Mutating an antibody against an AraC/XylS-type domain

The target was an HTH araC/xylS-type domain-containing protein from the Bacteroidota/Chlorobiota group.

Target sequence: MIALTGVSASRFVRNYRLEHAHQLLQNKVGTVSEIAYRVGYSSPAYFTKCFTEDYGISPSQVKKEV

Starting antibody Fv: VH: QVQLVQSGAEVKKPGSSVKVSCKASGGTSRNKIWSWVRQAPGQGLEWMGWIITRIGKTNYAQKFQGRVIITADESSNTAYMELNSLKSEDTAVYYCAKMKVFYDEDNPDNVYYVFEIWGQGTMVTVSS VL: DIVLTQTPLSLPVSLGDQASISCRSSQSLLGSNGNSYLHWYLQKPGQSPKLLIYKASNRASGVPDRFSGSGSGTDFTLKISRVEAEDLGVYFCSQGRTNSPITFGAGTKLELK

Here is the predicted structure of the unmutated complex.
Amino acid sequence: MIALTGVSASRFVRNYRLEHAHQLLQNKVGTVSEIAYRVGYSSPAYFTKCFTEDYGISPSQVKKEV
Amino acid sequence: QVQLVQSGAEVKKPGSSVKVSCKASGGTSRNKIWSWVRQAPGQGLEWMGWIITRIGKTNYAQKFQGRVIITADESSNTAYMELNSLKSEDTAVYYCAKMKVFYDEDNPDNVYYVFEIWGQGTMVTVSS
Amino acid sequence: DIVLTQTPLSLPVSLGDQASISCRSSQSLLGSNGNSYLHWYLQKPGQSPKLLIYKASNRASGVPDRFSGSGSGTDFTLKISRVEAEDLGVYFCSQGRTNSPITFGAGTKLELK
């Protein structure tokens, strides 16, 4: 899988978690912190950093705009 | 590593439309933001707009609002810029770029953007 | 909109010279974390722009250490310690932030005397 996609295992997991988080944020399934923990982050601050870097807007903004 | 390859040069008549494609290949990129910038012959750079592909959110420069449509297809790693109602002053090289995002940890809603990777450019000539 | 003013617009040099290019912003580019979000690009003749310096002073990957950026807030400088032929072209400063259009300086053409 990694060789076919051109990504490392850790980057693949990051992409998967953040994609799942985006879906949960869009559906307003919980707070940003609850969603961060649910998708496997131990730090909501680090989750917010990673999400914002990859998606270009904050998790709270995604919830607001849905 | 990641390369952006744009569609070929186009010659258009005033009043028509152009749609330029930009395909990403090689490597991986964390950011999902495509931007379009143009440069008239001998002139500076002018930002046109960007799209966050995963959510379809666009942001257009006011000058182009109503004439530009930026879209993306994540399955093909391709972004598109369509410019309608072309005029001679739209003659330019059109660049796509992928953006890197900087997060301000002290103010999470402040996000900053830089152009990390640029396509080779597409010349669009508008002449009667 | 945030206006970026570059000086000079044309900078004739001899190879081996030191070169200095200024960019002034109409609004502060300083973030609350202390970074200044001003970036520099080089567009060599016939090529697309390439990222040179980000956040005022950080060299992009593969950029030689003869390039240095400095400044904070509204006033920024790009320096080239010893100009080489491959450094010729047009230098642009740029900024981009949430809820604001992305803007560029007008460009500084570094050219041989």

All structures here were computed rather than measured, so read every effect on binding as a prediction.

The first step changed I to T at position H:55, where isoleucine rested against the target's H22. (H: and L: mark the antibody's heavy and light chains, each numbered sequentially; target residues have no prefix.) Neither the variant nor the baseline, still the starting design, was predicted to bind better. The threonine could not be placed reliably, so its contacts remained unknown.

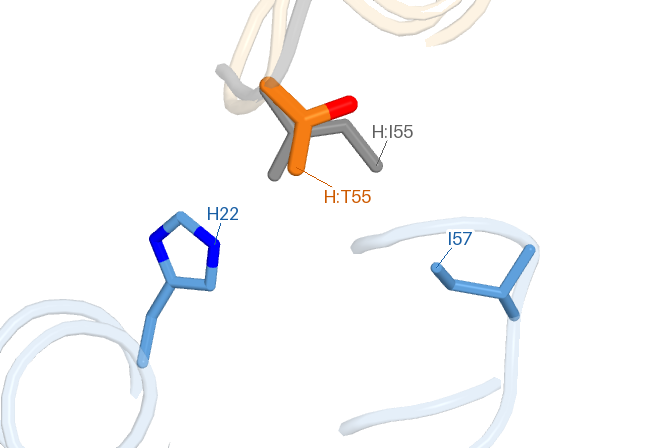
I to T at H:55 near H22 and I57, with the variant overlaid on the earlier pose, the old side chain gray, the new one orange and target residues blue. Dashes in these pictures mark polar contacts in a single prediction; a bond that most other predictions lack is treated as absent in the text.

Next came G to Y at position H:27, a CDR-H1 glycine with no consistent target contact. With tyrosine in place, predicted binding stayed about the same. The ring found no lasting partner either, which probably explained the tie.

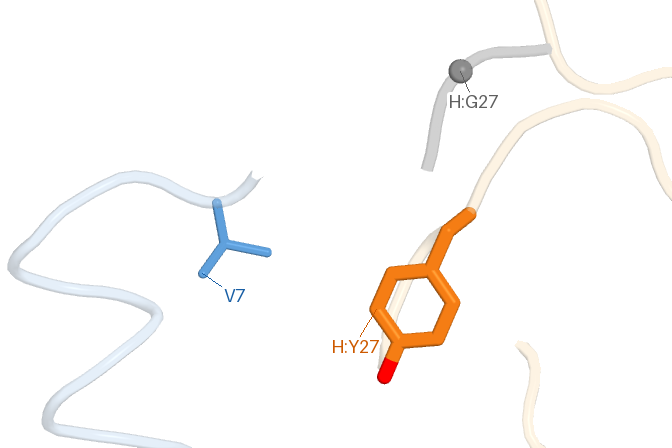
G to Y at H:27 with V7, the old binder overlaid on the new pose.

In CDR-H3, V to N at position H:101 replaced a valine that grazed T52, E53 and G56. Binding-wise, the variant was predicted to be essentially unchanged. Asparagine hydrogen-bonded to the T52 backbone, but H:R30 lost its salt bridge to E53, and the two effects may have cancelled.

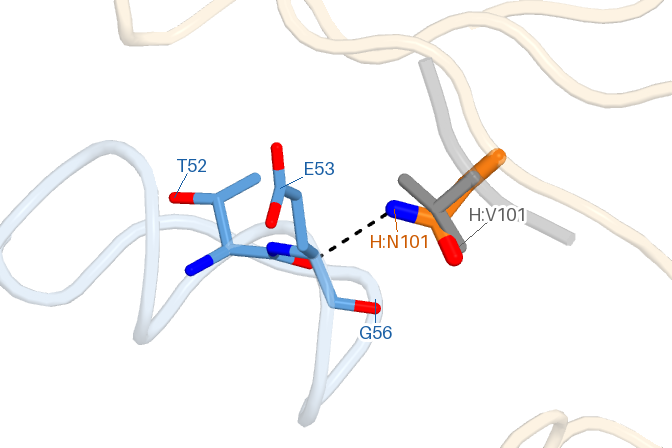
V to N at H:101, beside T52, E53 and G56.

The following step tried N to Y at position H:31, where asparagine had no regular hold on the target. Modelled binding moved neither up nor down. Tyrosine also stayed unengaged, suggesting that extra bulk here had little to reach.

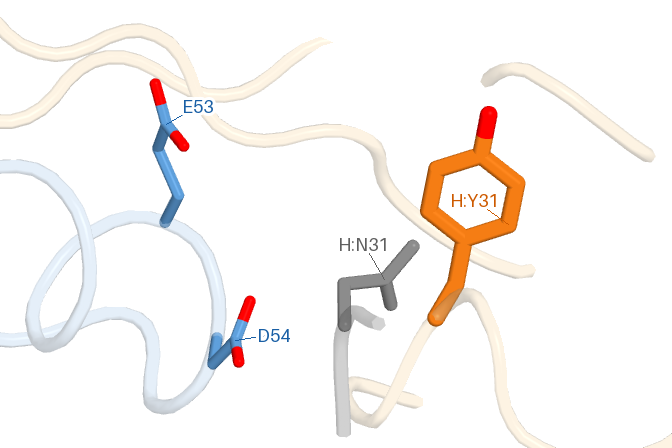
N to Y at H:31, shown with E53 and D54.

Next door, K to T at position H:32 shortened a side chain that only brushed D54. The prediction was a probably neutral change. Threonine hydrogen-bonded to the D54 backbone and H:V101 settled against T52. An exposed hydrogen bond often adds little, because it replaces one made with water.

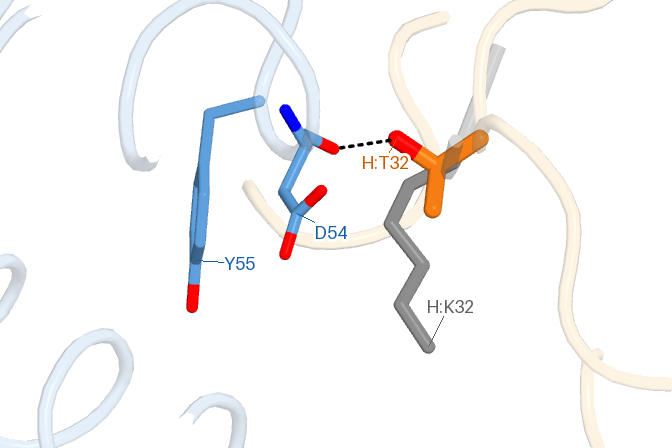
K to T at H:32, near D54 and Y55.

In CDR-H2, I to L at position H:52 altered a residue lying against Y55 and I57. Of the two designs, the variant was the better predicted binder, and it became the baseline. Leucine kept the I57 contact and traded Y55 for G56. It is the same size as isoleucine but branches farther from the backbone, which perhaps suited the shape of this target loop.

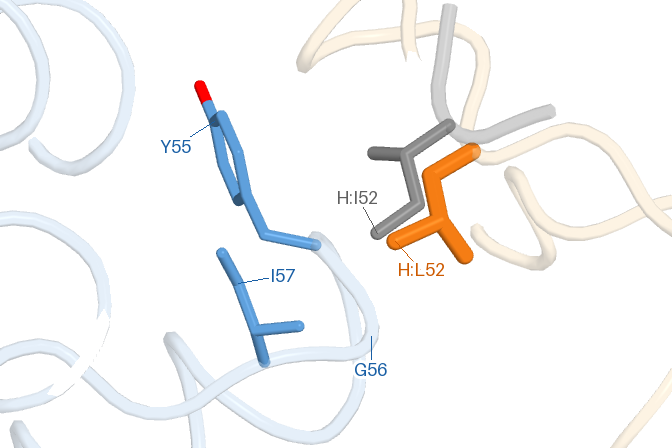
I to L at H:52, facing Y55, G56 and I57.

Then came I to S at position H:55, where isoleucine now touched H22, Y55 and I57. With serine, the antibody was expected to bind worse, and no dependable pose emerged. Serine is probably too small and polar to cover that patch. Threonine's earlier tie might reflect its extra methyl group, or a baseline in which this position touched only H22.

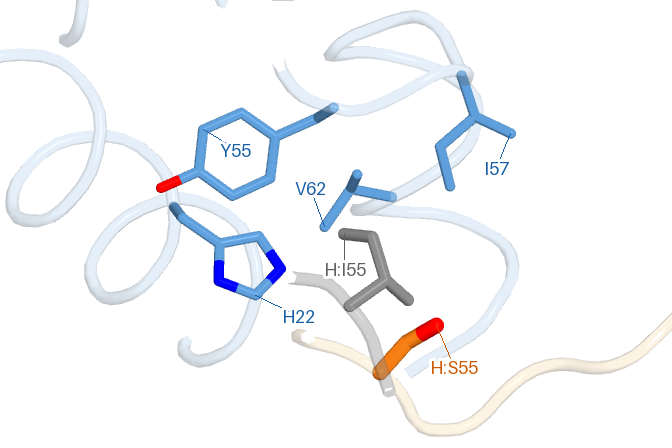
I to S at H:55, among H22, Y55, I57 and V62.

R to K at position H:54 replaced an arginine that hydrogen-bonded to N15 and leaned on Y55. Predicted binding was about unchanged. Lysine still lay against Y55 and swapped the N15 bond for a salt bridge with E19. Either long, positive side chain apparently served.

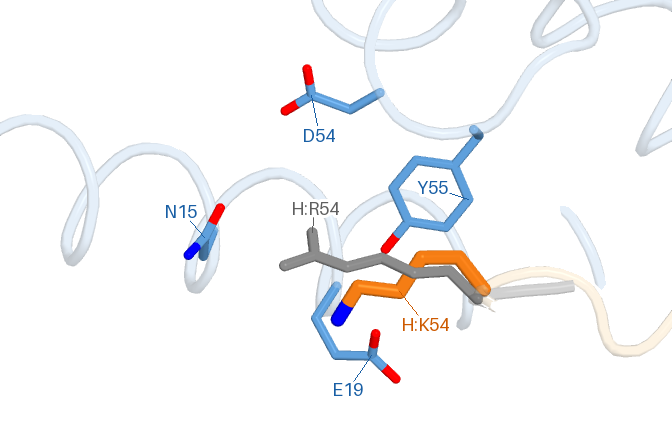
R to K at H:54, with N15, E19, D54 and Y55.

F to L at position H:115 changed a CDR-H3 residue that made no sustained target contact. Modelled binding moved upward, and the mutation joined the baseline. Leucine stayed clear of the target too, while H:I33 shifted from G56 to Y55 and the H:P108 backbone lost a hydrogen bond to S58. These contacts did not explain the gain, though an indirect effect on the loop's seating was possible.

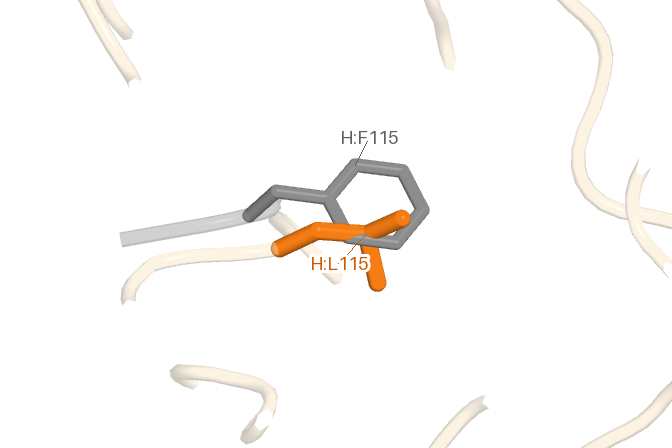
F to L at H:115, with no target residue close enough to draw.

I to V at position H:33 trimmed the isoleucine now resting on Y55. The computed verdict was a roughly neutral change. Valine only skimmed D54, Y55 and G56, but H:V101 picked up contact with G56, perhaps making up the difference.

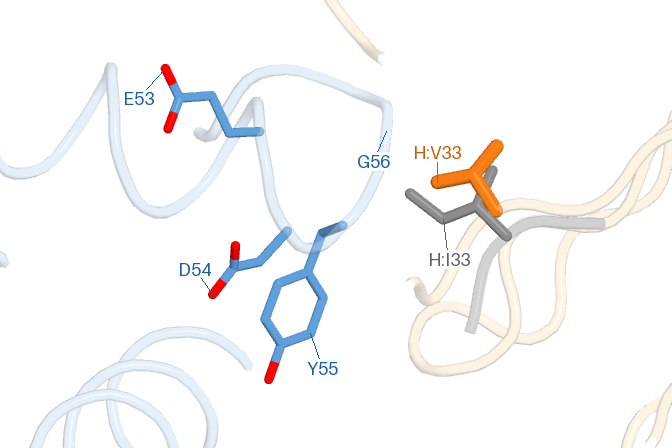
I to V at H:33, opposite E53, D54, Y55 and G56.

L to Y at position H:52 put an aromatic ring where leucine met G56 and I57. The baseline was by far the better predicted binder of the two. The variant had no trustworthy pose, but a site that took isoleucine and preferred leucine may simply have lacked room for tyrosine.

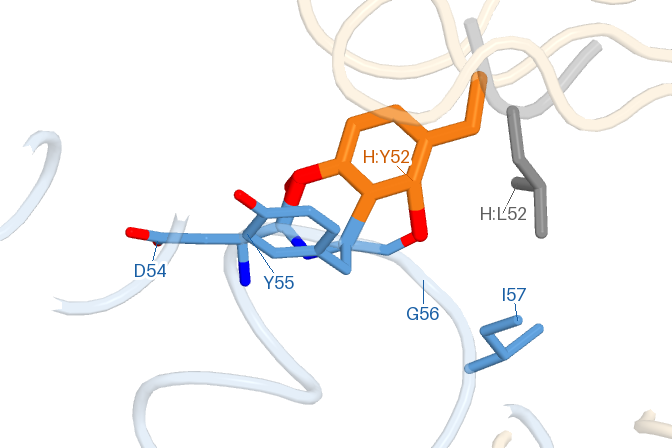
L to Y at H:52, shown with D54, Y55, G56 and I57.

I to E at position H:55 brought a charge to the residue covering H22, Y55 and I57. With glutamate, the antibody was predicted to bind worse. The new side chain hydrogen-bonded to H22 and touched I57, but left Y55 and sat near the negative E65. Elsewhere, H:R54 gained a salt bridge to D54, H:I33 moved to G56 and H:V101 let go of E53. Repulsion and lost hydrophobic contact likely outweighed the new bonds.

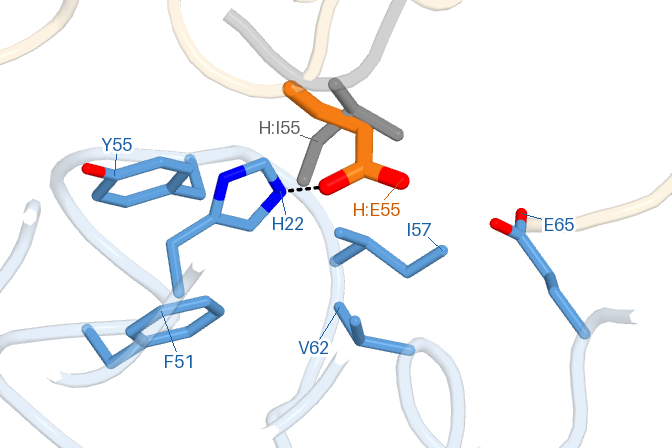
I to E at H:55, with H22, Y55, I57 and E65 among its neighbors.

V to P at position H:101 replaced a valine that by then sat against T52 and E53. Predicted binding improved, and proline was carried forward. It kept both contacts, while H:R54 gained a hydrogen bond to N15 and a salt bridge to D54, and H:I33 returned to G56. H:Y103 lost its contact with K49, and H:D109 its bond to S58. Proline restricts the backbone, so it may have steadied CDR-H3 in a way that valine and asparagine could not.

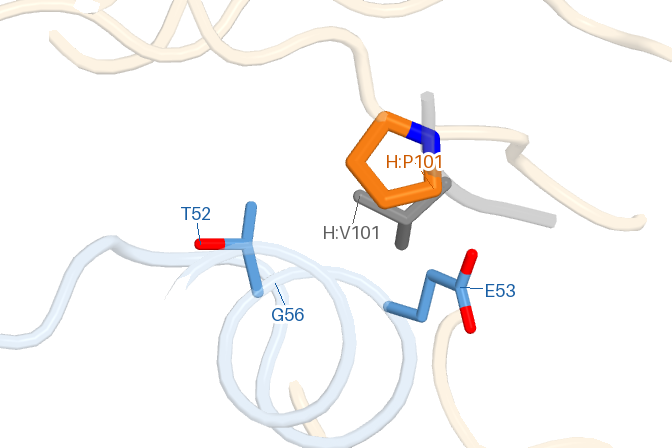
V to P at H:101, beside T52, E53 and G56.

I to Y at position H:33 enlarged the side chain lying on G56. Modelled binding moved sharply downward. Yet tyrosine touched E53, Y55 and G56 and hydrogen-bonded to the E53 backbone, while H:K57 pressed against E65 and L:T98 against Q61. H:P101 lost E53, hinting that the ring crowded a space suited to isoleucine or valine. More contact did not mean a better fit.

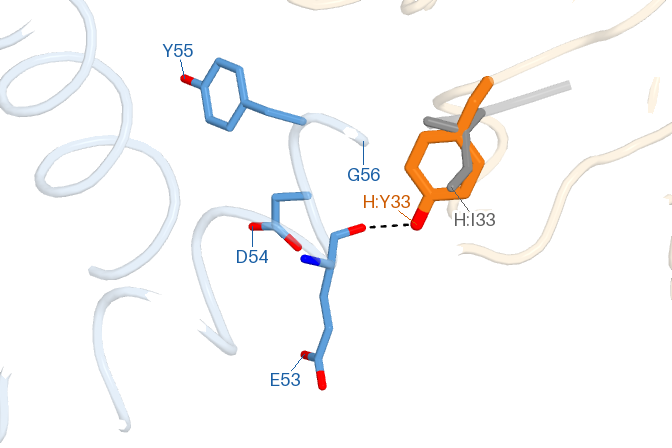
I to Y at H:33, opposite E53, D54, Y55 and G56.

R to T at position H:54 removed the arginine that bonded to N15, paired with D54 and lay on Y55. This was probably a far worse binder, according to the prediction. Its pose was uncertain, but threonine has neither the reach nor the charge that arginine and lysine share.

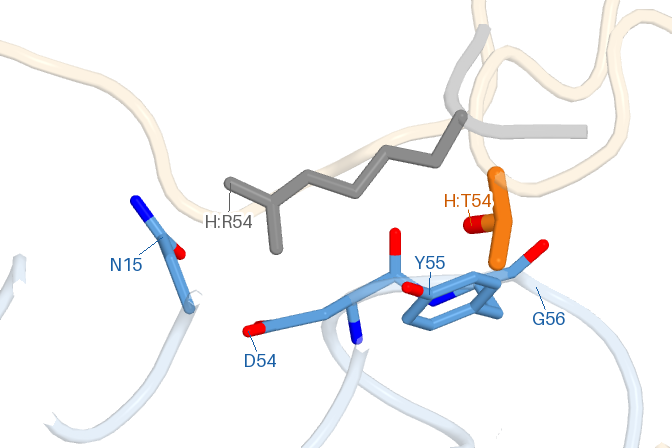
R to T at H:54 near N15, D54 and Y55, with the variant overlaid on the earlier pose.

V to I at position H:111 added a carbon to a CDR-H3 valine nestled against T52, I57 and S58. Of the two designs, the baseline was expected to bind better. Isoleucine made only glancing contact with those residues and G56. H:Y103 shifted from S58 toward K49 and H:D109 bonded to S58, while hydrogen bonds from H:P108 to S60 and L:T98 to Q61 disappeared. The extra bulk plausibly nudged the loop out of a snug fit.

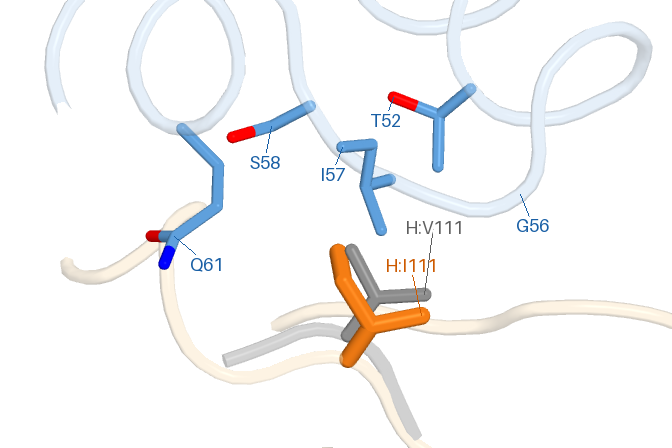
V to I at H:111, with T52, G56, I57, S58 and Q61.

R to Y at position H:54 put a ring in place of the arginine engaging N15, D54 and Y55. With tyrosine, predicted binding was much weaker. It lay against D54 and Y55 but made neither the salt bridge nor the hydrogen bond. Alongside the lysine and threonine results, this suggested that positive charge mattered and bulk could not replace it.

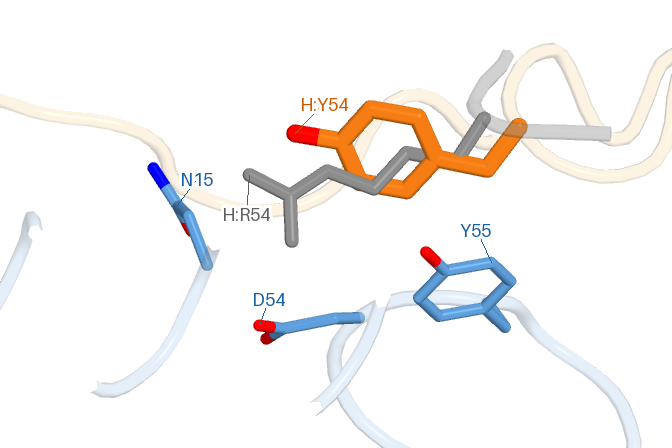
R to Y at H:54, with N15, D54 and Y55.

K to N at position H:32 replaced the lysine that lightly touched D54. Binding-wise, the modelled variant was about unchanged. Like threonine, asparagine hydrogen-bonded to the D54 backbone, and H:R30 gained a salt bridge to D54. The position seemed indifferent among these polar residues.

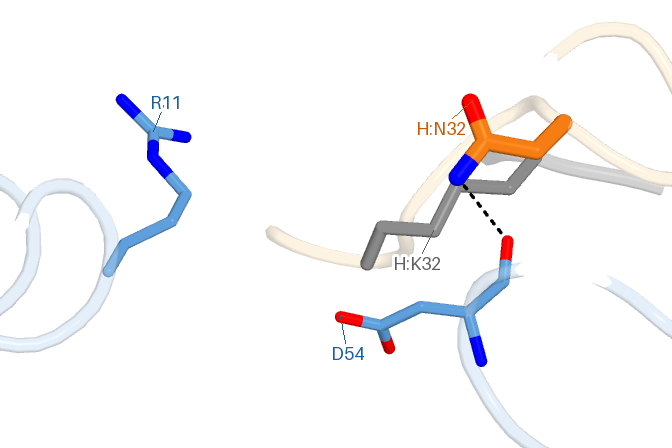
K to N at H:32, near R11 and D54.

The best design overall carried I to L at H:52, F to L at H:115 and V to P at H:101. It was predicted to bind far better than the start, with moderate confidence in the modelled interface.

Final sequence: VH: QVQLVQSGAEVKKPGSSVKVSCKASGGTSRNKIWSWVRQAPGQGLEWMGWILTRIGKTNYAQKFQGRVIITADESSNTAYMELNSLKSEDTAVYYCAKMKPFYDEDNPDNVYYVLEIWGQGTMVTVSS VL: DIVLTQTPLSLPVSLGDQASISCRSSQSLLGSNGNSYLHWYLQKPGQSPKLLIYKASNRASGVPDRFSGSGSGTDFTLKISRVEAEDLGVYFCSQGRTNSPITFGAGTKLELK

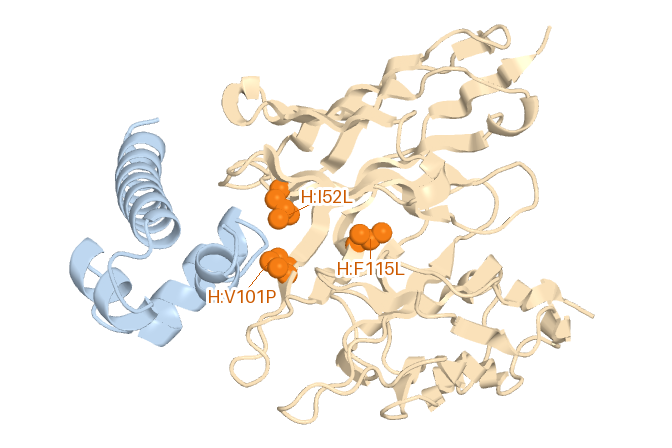
The final complex, with the target pale blue, the binder pale orange and the side chains changed from the start as orange spheres.

The predictions favored compact, nonpolar side chains around the target's T52 to S58, where a helix runs into a loop. That meant leucine at H:52, isoleucine or valine at H:33, proline at H:101 and valine at H:111. They also favored isoleucine at H:55 over H22, Y55 and I57, although threonine tied early on, and a long, positive residue at H:54. Away from the target, leucine beat phenylalanine at H:115.

Other contacts were never tested by mutation. H:K57 paired with E65 and H:D109 with K64, and H:Y103 lay across T48, T52 and S58. Hydrogen bonds linked H:Y113 to G56, the H:P108 backbone to S58 and S60, and L:T98 to Q61.

The predictions argued against tyrosine at H:33, H:52 or H:54, threonine at H:54, serine or glutamate at H:55, and even one extra carbon at H:111. The mutations tried at H:27, H:31 and H:32 made little difference. Overall, close fit and well-placed charge appeared to count for more than added bulk or extra hydrogen bonds.